# Fitting a nanobody to the strands of a bS18 acetyltransferase

An exposed β-sheet poses a mixed chemical problem. Its backbone offers hydrogen bonds in fixed directions, while its side chains put nonpolar surface beside charged groups that are costly to strip of water. The site studied here, on an alphaproteobacterial [ribosomal protein bS18]-alanine N-acetyltransferase, combined such strands with adjoining loops.

Target sequence: MTRPLSPAEMARLHAACFTTPRPWTEAEFADLLSSPLCFALTEDGGLLLGRAVAGEAELLTIAVAQALRRNGLGRRLMQGFLDEAAARGADSAFLEVAASNLAAQALYHAMGFAEAGRRRGYYHSPAGGSEDALILVRSLTKPS

Starting nanobody: EVQLVESGGGLVQAGGSLRLSCVASGIDRELGLMAWYRQPPGNERDWVATILNRKTYYADSVKGRFTVSRDNAKNTLYLQMNSLEPEDTATYYCWDVELKIWGQGTLVTVSS

In silico complex, binder last:
Amino acid sequence: MTRPLSPAEMARLHAACFTTPRPWTEAEFADLLSSPLCFALTEDGGLLLGRAVAGEAELLTIAVAQALRRNGLGRRLMQGFLDEAAARGADSAFLEVAASNLAAQALYHAMGFAEAGRRRGYYHSPAGGSEDALILVRSLTKPS
Amino acid sequence: EVQLVESGGGLVQAGGSLRLSCVASGIDRELGLMAWYRQPPGNERDWVATILNRKTYYADSVKGRFTVSRDNAKNTLYLQMNSLEPEDTATYYCWDVELKIWGQGTLVTVSS
């Protein structure tokens, strides 16, 4: 039986995975988890936070330890997100991702997300430049 | 086969309004997730607005002036464009997010 990660453990995993955008703090995870609209999915070496509001679900963050990438953990977390979002009554899901983050985009496309918006110059890269954010969306109303 | 056809473009003076339509043909169910894009002369295609099942999103440059909507009985997506500016001059395309198909485009020219 895998116990849920604490906000401190989530912050450590997130910090191991992110430099840009900046890693979230323990307090930020604690605040999000205090909301009944938010949900967390965890596995050893992976976490995902989502939020379902007003018939829509947002993927807030997903973090998978580098050593465990490309072994299906990201897909399992994303499938859990889609299932939980639908269970909470969302009929669509969306997320934002850096245009340069090709690995995450490939995962999201494999999970049925498609580009439906772009915010120019939204993210700042470690090299000091800026890059676009993509808005990816998918429907949750099918099948049944 | 599903096809998307835009219409409603034309020449309009700055400050004016236009309503664009995108009619889907060959679809056997309600329209899904849809978006409007535009391509200004000599530039890349740029996102304008997206309509999900219940929520809409707008690019910052058009927020408050443009409204996306749809009529599922007519399989038609709309873009109401108000307070048009010369910078809005572009070919406007509809995009079906799930089917990954583009319309042919309709030209909007805003003169000063």
């Amino acid at each position: 039986m895998t116990r849920p990660l604490s906000p401190a453990e989530m912050a450590r995993l997130h910090a191991a995975c992110f430099t840009t955008p900046r890693p979230w703090t323990e307090a930020e995870f604690a605040d999000l988890l205090s909301s009944p609209l938010c949900f967390a999915l965890t596995e050893d070496g992976g976490l995902l936070l989502g939020r379902a509001v007003a018939g829509e679900a947002e993927l807030l963050t997903i973090a998978v330890a580098q050593a465990l990438r490309r072994n299906g953990l990201g897909r399992r977390l994303m499938q859990g997100f889609l299932d939980e979002a639908a269970a909470r009554g969302a009929d669509s899901a969306f997320l934002e991702v850096a245009a340069s983050n090709l690995a995450a985009q490939a995962l999201y496309h494999a999970m049925g997300f498609a580009e439906a918006g772009r915010r120019r110059g939204y993210y700042h890269s470690p090299a000091g430049g800026s890059e676009d954010a993509l808005i990816l969306v998918r429907s949750l109303t099918k099948p049944s | 086969e599903v096809q998307l056809v835009e219409s409603g473009g034309g020449l309009v003076q700055a400050g004016g309004s236009l309503r664009l339509s995108c009619v889907a043909s060959g679809i056997d169910r309600e329209l899904g997730l849809m978006a409007w894009y535009r391509q200004p002369p000599g530039n890349e295609r740029d996102w304008v607005a997206t309509i999900l099942n219940r929520k809409t999103y707008y690019a910052d440059s058009v927020k408050g002036r443009f409204t996306v909507s749809r009529d599922n009985a007519k399989n038609t997506l709309y873009l109401q464009m108000n307070s048009l500016e010369p910078e809005d001059t572009a070919t406007y395309y509809c995009w079906d997010v799930e089917l990954k198909i583009w319309g042919q485009g309709t030209l909007v020219t805003v003169s000063s």

All structures and binding effects described here came from calculation, not experiment. Residues are numbered sequentially along each chain, without an antibody numbering scheme.

In the starting model, the binder's framework W47 lay across target A116, G117, R118 and I135, and its D46 paired with target R120. Binder L33, L52 and V97 gathered around target V137, while CDR2 reached target E56 and D91. Each design was made from the best sequence so far, called the parent sequence.

## Design 1: R54K and K55Y

Binder R54 touched target G55 and formed a salt bridge with D91, while binder K55 rested against target E56. Relative to the parent sequence, the double replacement was predicted to bind about the same, and it was not kept.

K54 only grazed D91, but Y55 hydrogen-bonded to target D91 and the backbone of A54 and G55. The pose shifted, and the new bonds may have offset the lost salt bridge.

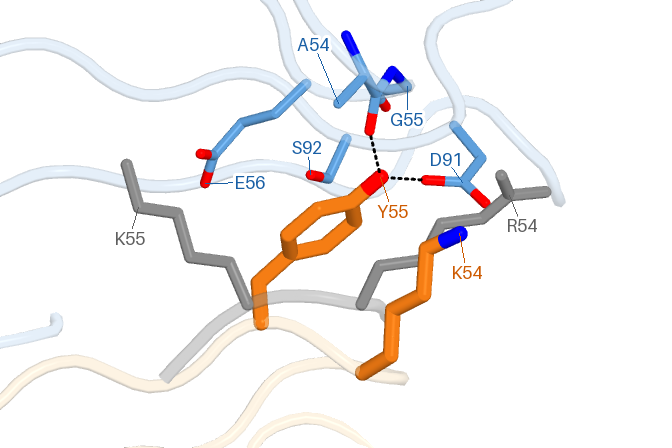
R54K and K55Y beside target A54, G55, E56, D91 and S92, with old side chains gray, new ones orange and target residues blue. Dashes in these pictures mark polar contacts in a single prediction; the discussion ignores those that don't recur across predictions.

## Design 2: L52V and K55G

Binder L52 touched target E56 and V137, and binder K55 also met E56. The binder bearing both replacements was expected to engage the target less tightly than the parent sequence, and was dropped.

It could not be placed reliably. Shortening both side chains plausibly removed useful packing, although their effects could not be separated.

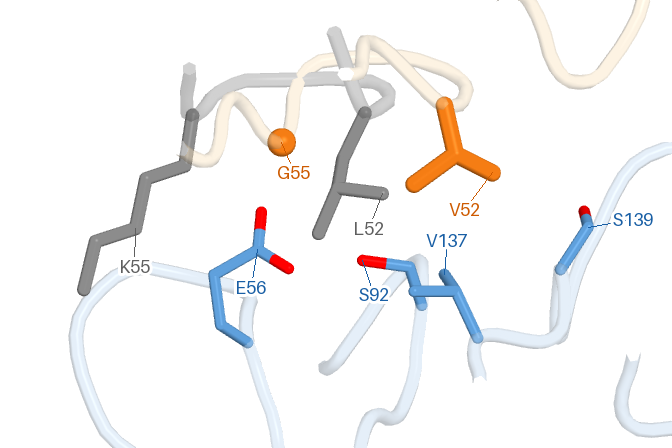
L52V and K55G near target E56, S92, V137 and S139.

## Design 3: E98I

Binder E98, in CDR3, only brushed target S139. The predicted verdict on isoleucine here was an impaired binder, and the parent sequence stood.

No dependable pose emerged. So slight an original contact did not explain the loss.

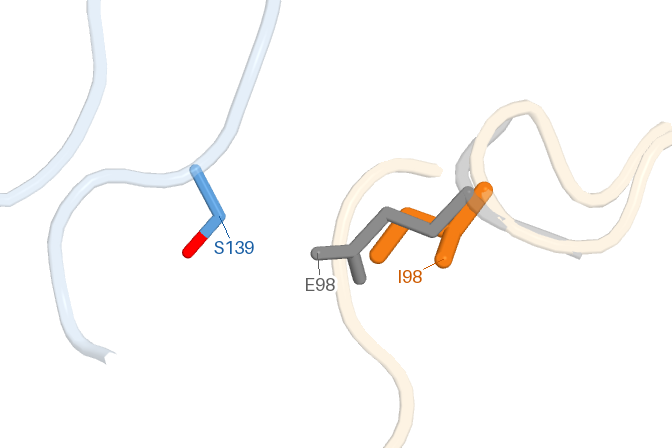
E98I near target S139, overlaid on the earlier design's pose.

## Design 4: E30G and L31I

Neither binder E30 nor L31, both in CDR1, kept steady contact with the target. The variant was predicted to be a stronger binder than the parent sequence and took its place.

The new residues made no lasting contact either. A change in loop shape or charge may have helped indirectly, but neither replacement could be credited alone.

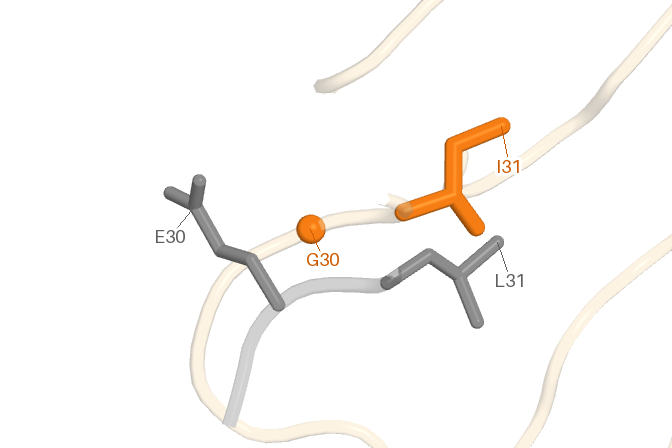
E30G and L31I, with no target residue close enough to be drawn.

## Design 5: E98I

The same isoleucine replacement was made in the new background, where binder E98 still grazed target S139. Relative to the parent sequence, it was predicted to bind far worse and was discarded.

The pose was again uncertain, so the altered CDR1 had not made isoleucine acceptable.

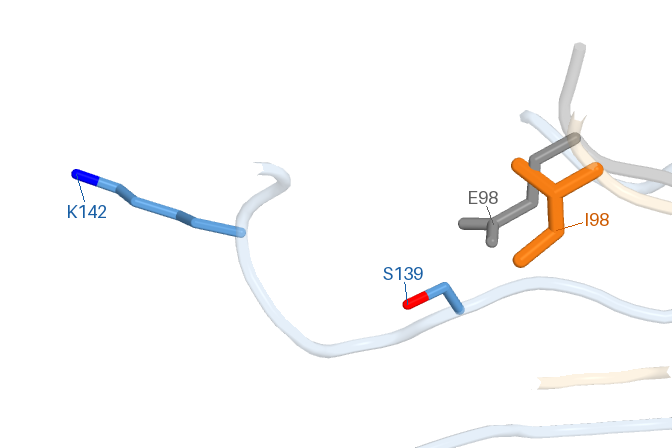
E98I near target S139 and K142.

## Design 6: L33Q and L52R

Binder L33 lay against target V137, R138 and S139, and binder L52 against target E56, F94 and V137. The binder bearing both replacements was expected to hold the target far less tightly than the parent sequence, which was retained.

No convincing complex formed in the model. Polar groups probably suited the nonpolar patch around V137 poorly, even with the acidic E56 nearby, though the pair was only tested together.

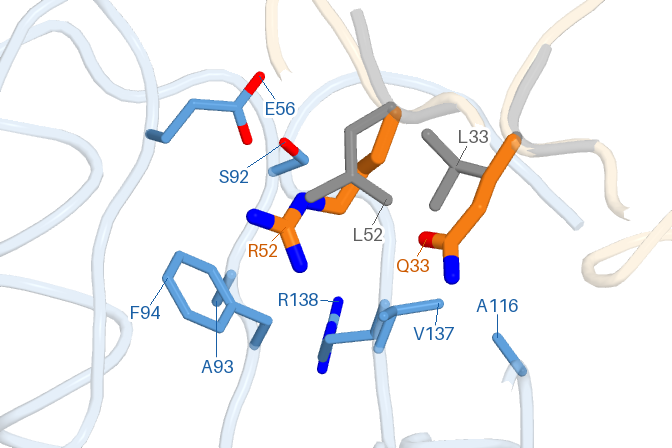
L33Q and L52R, overlaid on the earlier pose, near target E56, F94, V137 and R138.

## Design 7: L52Y

Binder L52, which bridged target E56, F94 and V137, was changed alone to tyrosine. The predicted verdict was a severely impaired binder, and the replacement was not kept.

The variant had no reliable pose. A rigid, hydroxyl-bearing ring probably could not fit the space that leucine filled.

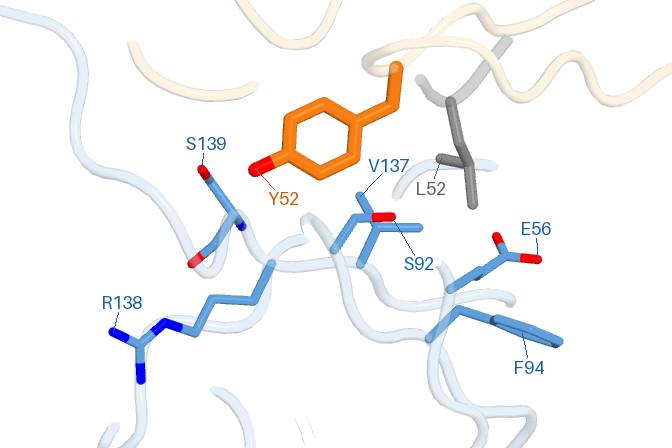
L52Y among target E56, S92, F94 and V137.

## Design 8: R54H and Y58W

Binder R54 touched target G55 and paired with D91, whereas binder Y58 scarcely reached target R119. This variant was a stronger binder than the parent sequence by prediction, and both replacements were carried forward.

H54 nestled against target A54, G55 and E56, hydrogen-bonded to D91 and used its own backbone to bond to E56. The backbone of W58 bonded to target R119, which binder W47 now also touched. A closer polar fit seemed to outweigh the lost salt bridge, but either replacement could have driven the gain.

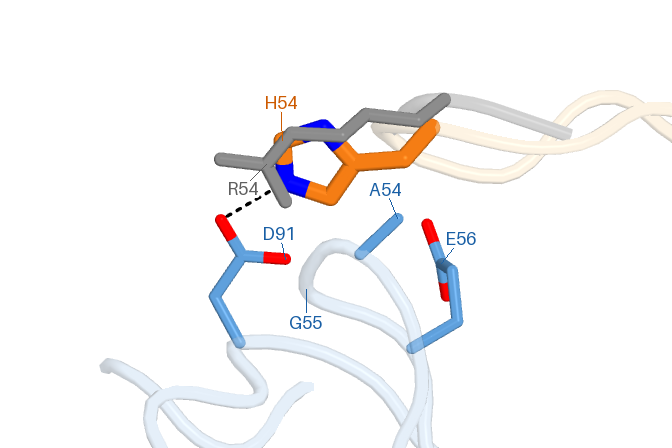
R54H beside target A54, G55, E56 and D91.

## Design 9: E98Q

Binder E98, still in marginal contact with target S139, was replaced by its neutral amide counterpart. Relative to the parent sequence, E98Q was predicted to bind far worse and was set aside.

Its placement was unresolved. Glutamine preserves glutamate's size, so the result suggested that the charge mattered, although no steady charged partner was evident.

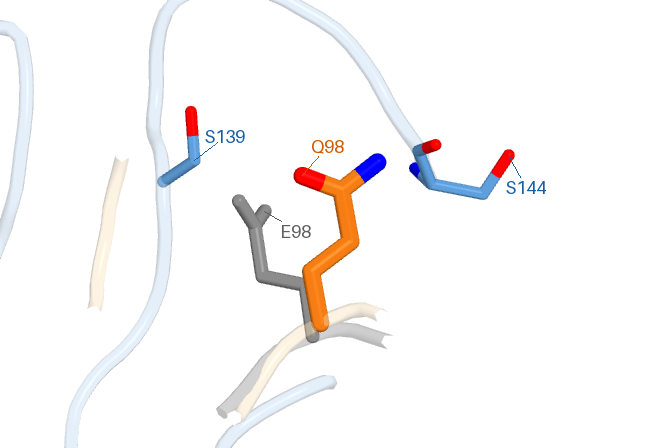
E98Q near target S139 and S144, overlaid on the earlier pose.

## Design 10: G32I

Binder G32 had no persistent target contact. The binder bearing isoleucine there was expected to engage far less tightly than the parent sequence, which remained in place.

No trustworthy pose was found. Glycine permits backbone angles that a β-branched residue resists, so the replacement may have distorted CDR1 next to binder L33.

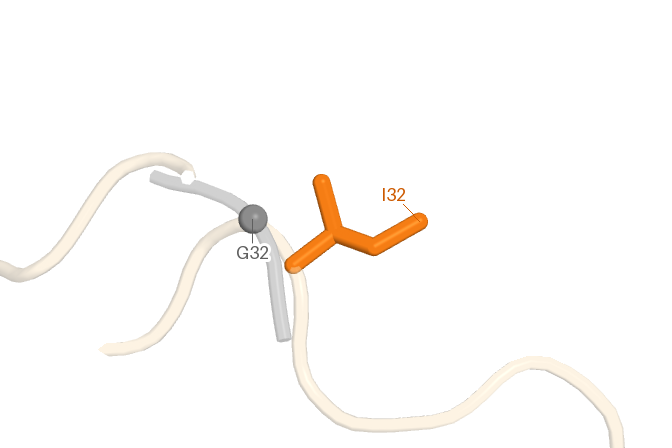
G32I, with no target residue within drawing range.

## Design 11: R29D

Binder R29 likewise lacked steady contact with the target. The predicted verdict on reversing its charge was a greatly impaired binder, and the design was dropped.

The model could not settle on a complex, and the contacts offered no explanation.

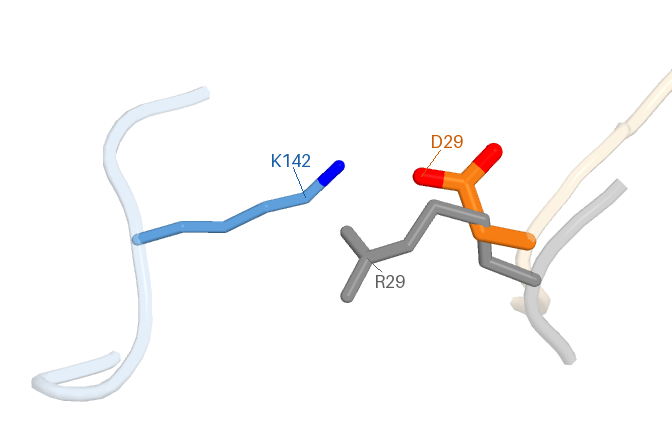
R29D near target K142, overlaid on the earlier pose.

## Design 12: L52Y

Tyrosine was tried again at binder L52, which still touched target E56, F94 and V137, now with H54 and W58 present. The variant was predicted to be a much weaker binder than the parent sequence and was not adopted.

Once more the pose was doubtful, consistent with a poor local fit for the ring.

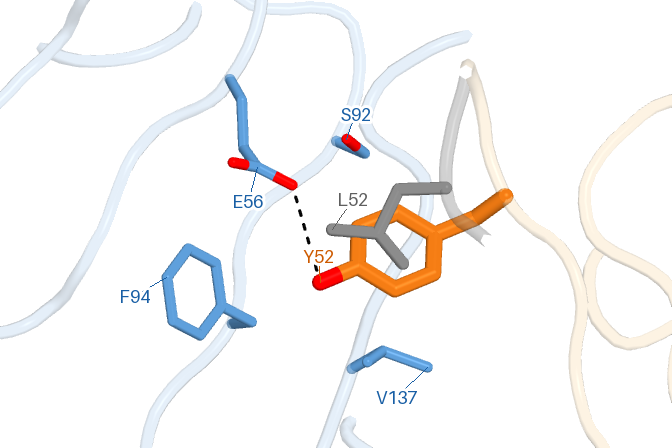
L52Y beside target E56, S92, F94 and V137.

## Design 13: N53T

Binder N53 touched and hydrogen-bonded to target D91, and its backbone bonded to target E56. Relative to the parent sequence, N53T was predicted to bind better, and it became the new parent sequence.

T53 rested against D91 without those hydrogen bonds, while binder H54 leaned onto D91 and left target A54. The contacts did not clearly explain the gain, though the branched threonine may have steadied the turn.

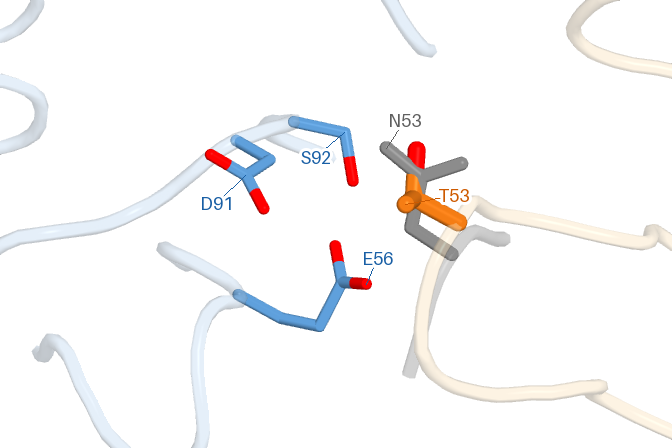
N53T near target E56, D91 and S92.

## Design 14: T50E and L52Y

Binder T50 hydrogen-bonded to the backbone of target A116, and binder L52 covered target E56, F94 and V137. The binder bearing both replacements was expected to engage far less tightly than the parent sequence and was discarded.

It had no credible pose. Glutamate cannot donate a hydrogen bond as threonine does, but L52Y was already unfavorable alone, so the cost of T50E remained unknown.

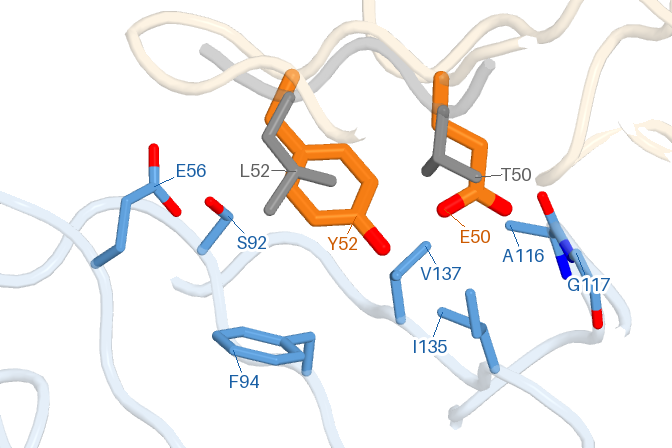
T50E and L52Y, overlaid on the earlier pose, near target E56, F94, A116 and V137.

## Design 15: E98Q

Glutamine was revisited in the T53 background, with binder E98 still at the fringe of target S139. The predicted verdict was an impaired binder, and glutamate stayed.

This time a pose was obtained. Q98 sat against S139 and contacts appeared elsewhere, but the backbone of binder R45 lost its bond to target R120. Closer contact evidently did not compensate, again suggesting a role for the charge.

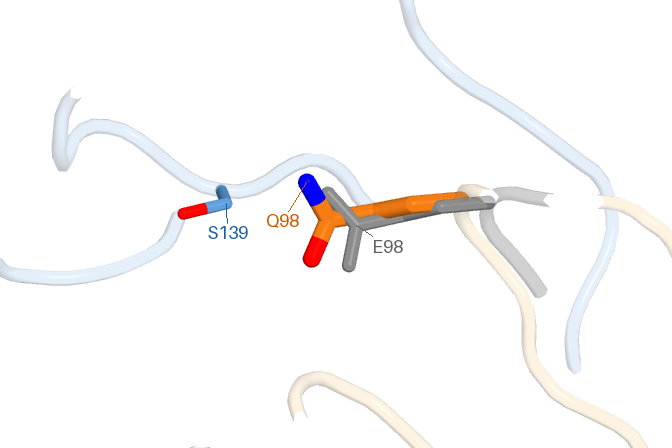
E98Q beside target S139.

## Design 16: Y57L

Binder Y57 lay against target F94. The Y57L variant was predicted to be a much stronger binder than the parent sequence and succeeded it.

L57 touched both target F94 and I135. Binder L33 and the backbone of T53 now reached target S92, and binder K55 met target E56. The smaller, branched side chain probably fitted this nonpolar surface better and let CDR2 settle closer.

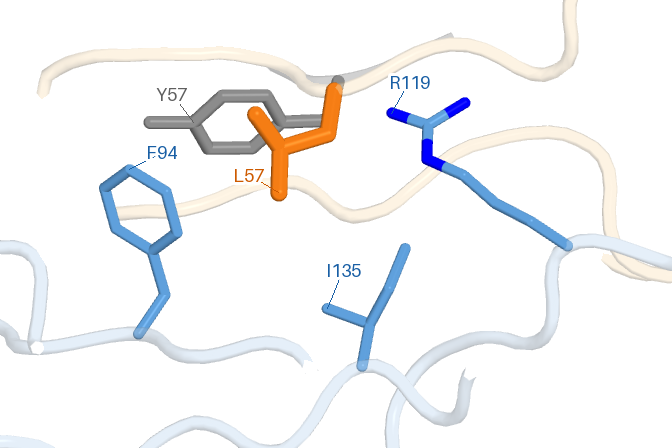
Y57L near target F94, R119 and I135.

## Design 17: V97W

Binder V97 contacted target A114, A116 and V137. Relative to the parent sequence, V97W was predicted to bind far worse, and valine was retained.

W97 reached only A114. Binder L33 lost target V137 and R138, and binder Y37 lost its bond to the backbone of target G117. Despite a new salt bridge between binder D60 and target R119, the bulky indole appeared to pry the central interface apart.

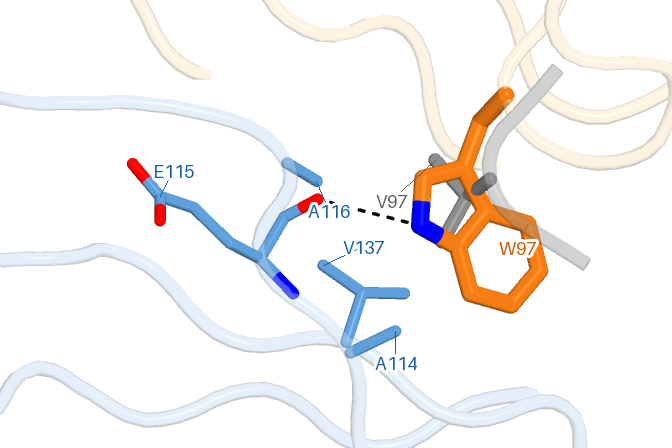
V97W against target A114, E115, A116 and V137.

## Design 18: G30R

Binder G30 made no steady contact with the target. The binder bearing arginine there was expected to engage about as tightly as the parent sequence, which was left unchanged.

R30 found no lasting partner, suggesting that this position did not specifically require glycine.

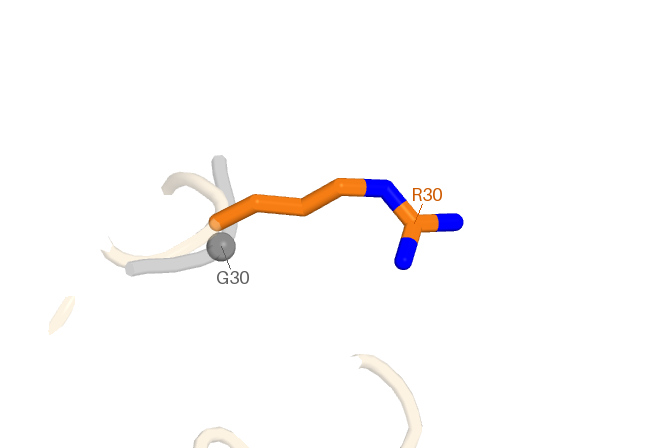
G30R, with no target residue near enough to be shown.

## The resulting binder

The best sequence was design 16, carrying E30G, L31I, N53T, R54H, Y57L and Y58W. It was predicted to bind far better than the starting nanobody, with a confidently modelled interface.

Final sequence: EVQLVESGGGLVQAGGSLRLSCVASGIDRGIGLMAWYRQPPGNERDWVATILTHKTLWADSVKGRFTVSRDNAKNTLYLQMNSLEPEDTATYYCWDVELKIWGQGTLVTVSS

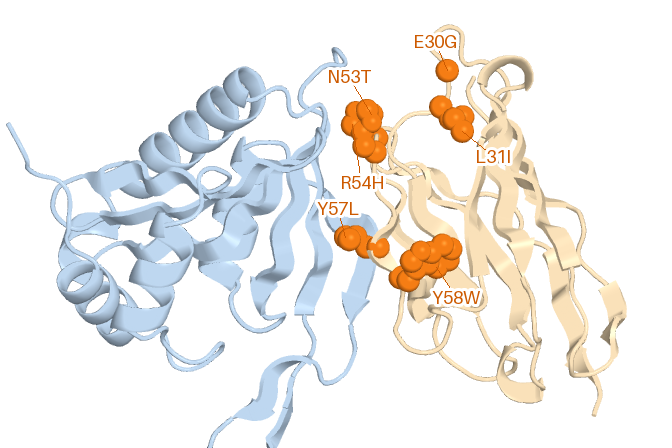
The final complex, with the target pale blue, the binder pale orange and side chains that differ from the start as orange spheres.

## What the site asked of a binder

The predictions favored moderately sized aliphatic side chains over target F94, A116, I135 and V137: leucine at binder positions 33, 52 and 57, and valine at 97. Large aromatics fared worse at 52, 57 and 97, as did paired replacements that shortened 52 or made 33 and 52 polar.

Around this core, binder Y37, W47, T50 and W95 hydrogen-bonded to the backbone of target E115 to G117, and binder D46 paired with target R120, although none was varied alone. Near target E56 and D91, the models favored threonine at binder 53 and, together with W58, a hydrogen-bonding histidine at 54. A salt bridge to D91 appeared dispensable.

The predictions also favored keeping binder R29, G32 and E98, despite their slight or absent contacts. Reversing the charge at 29, adding branched bulk at 32 and removing the acid at 98 were all changes to avoid.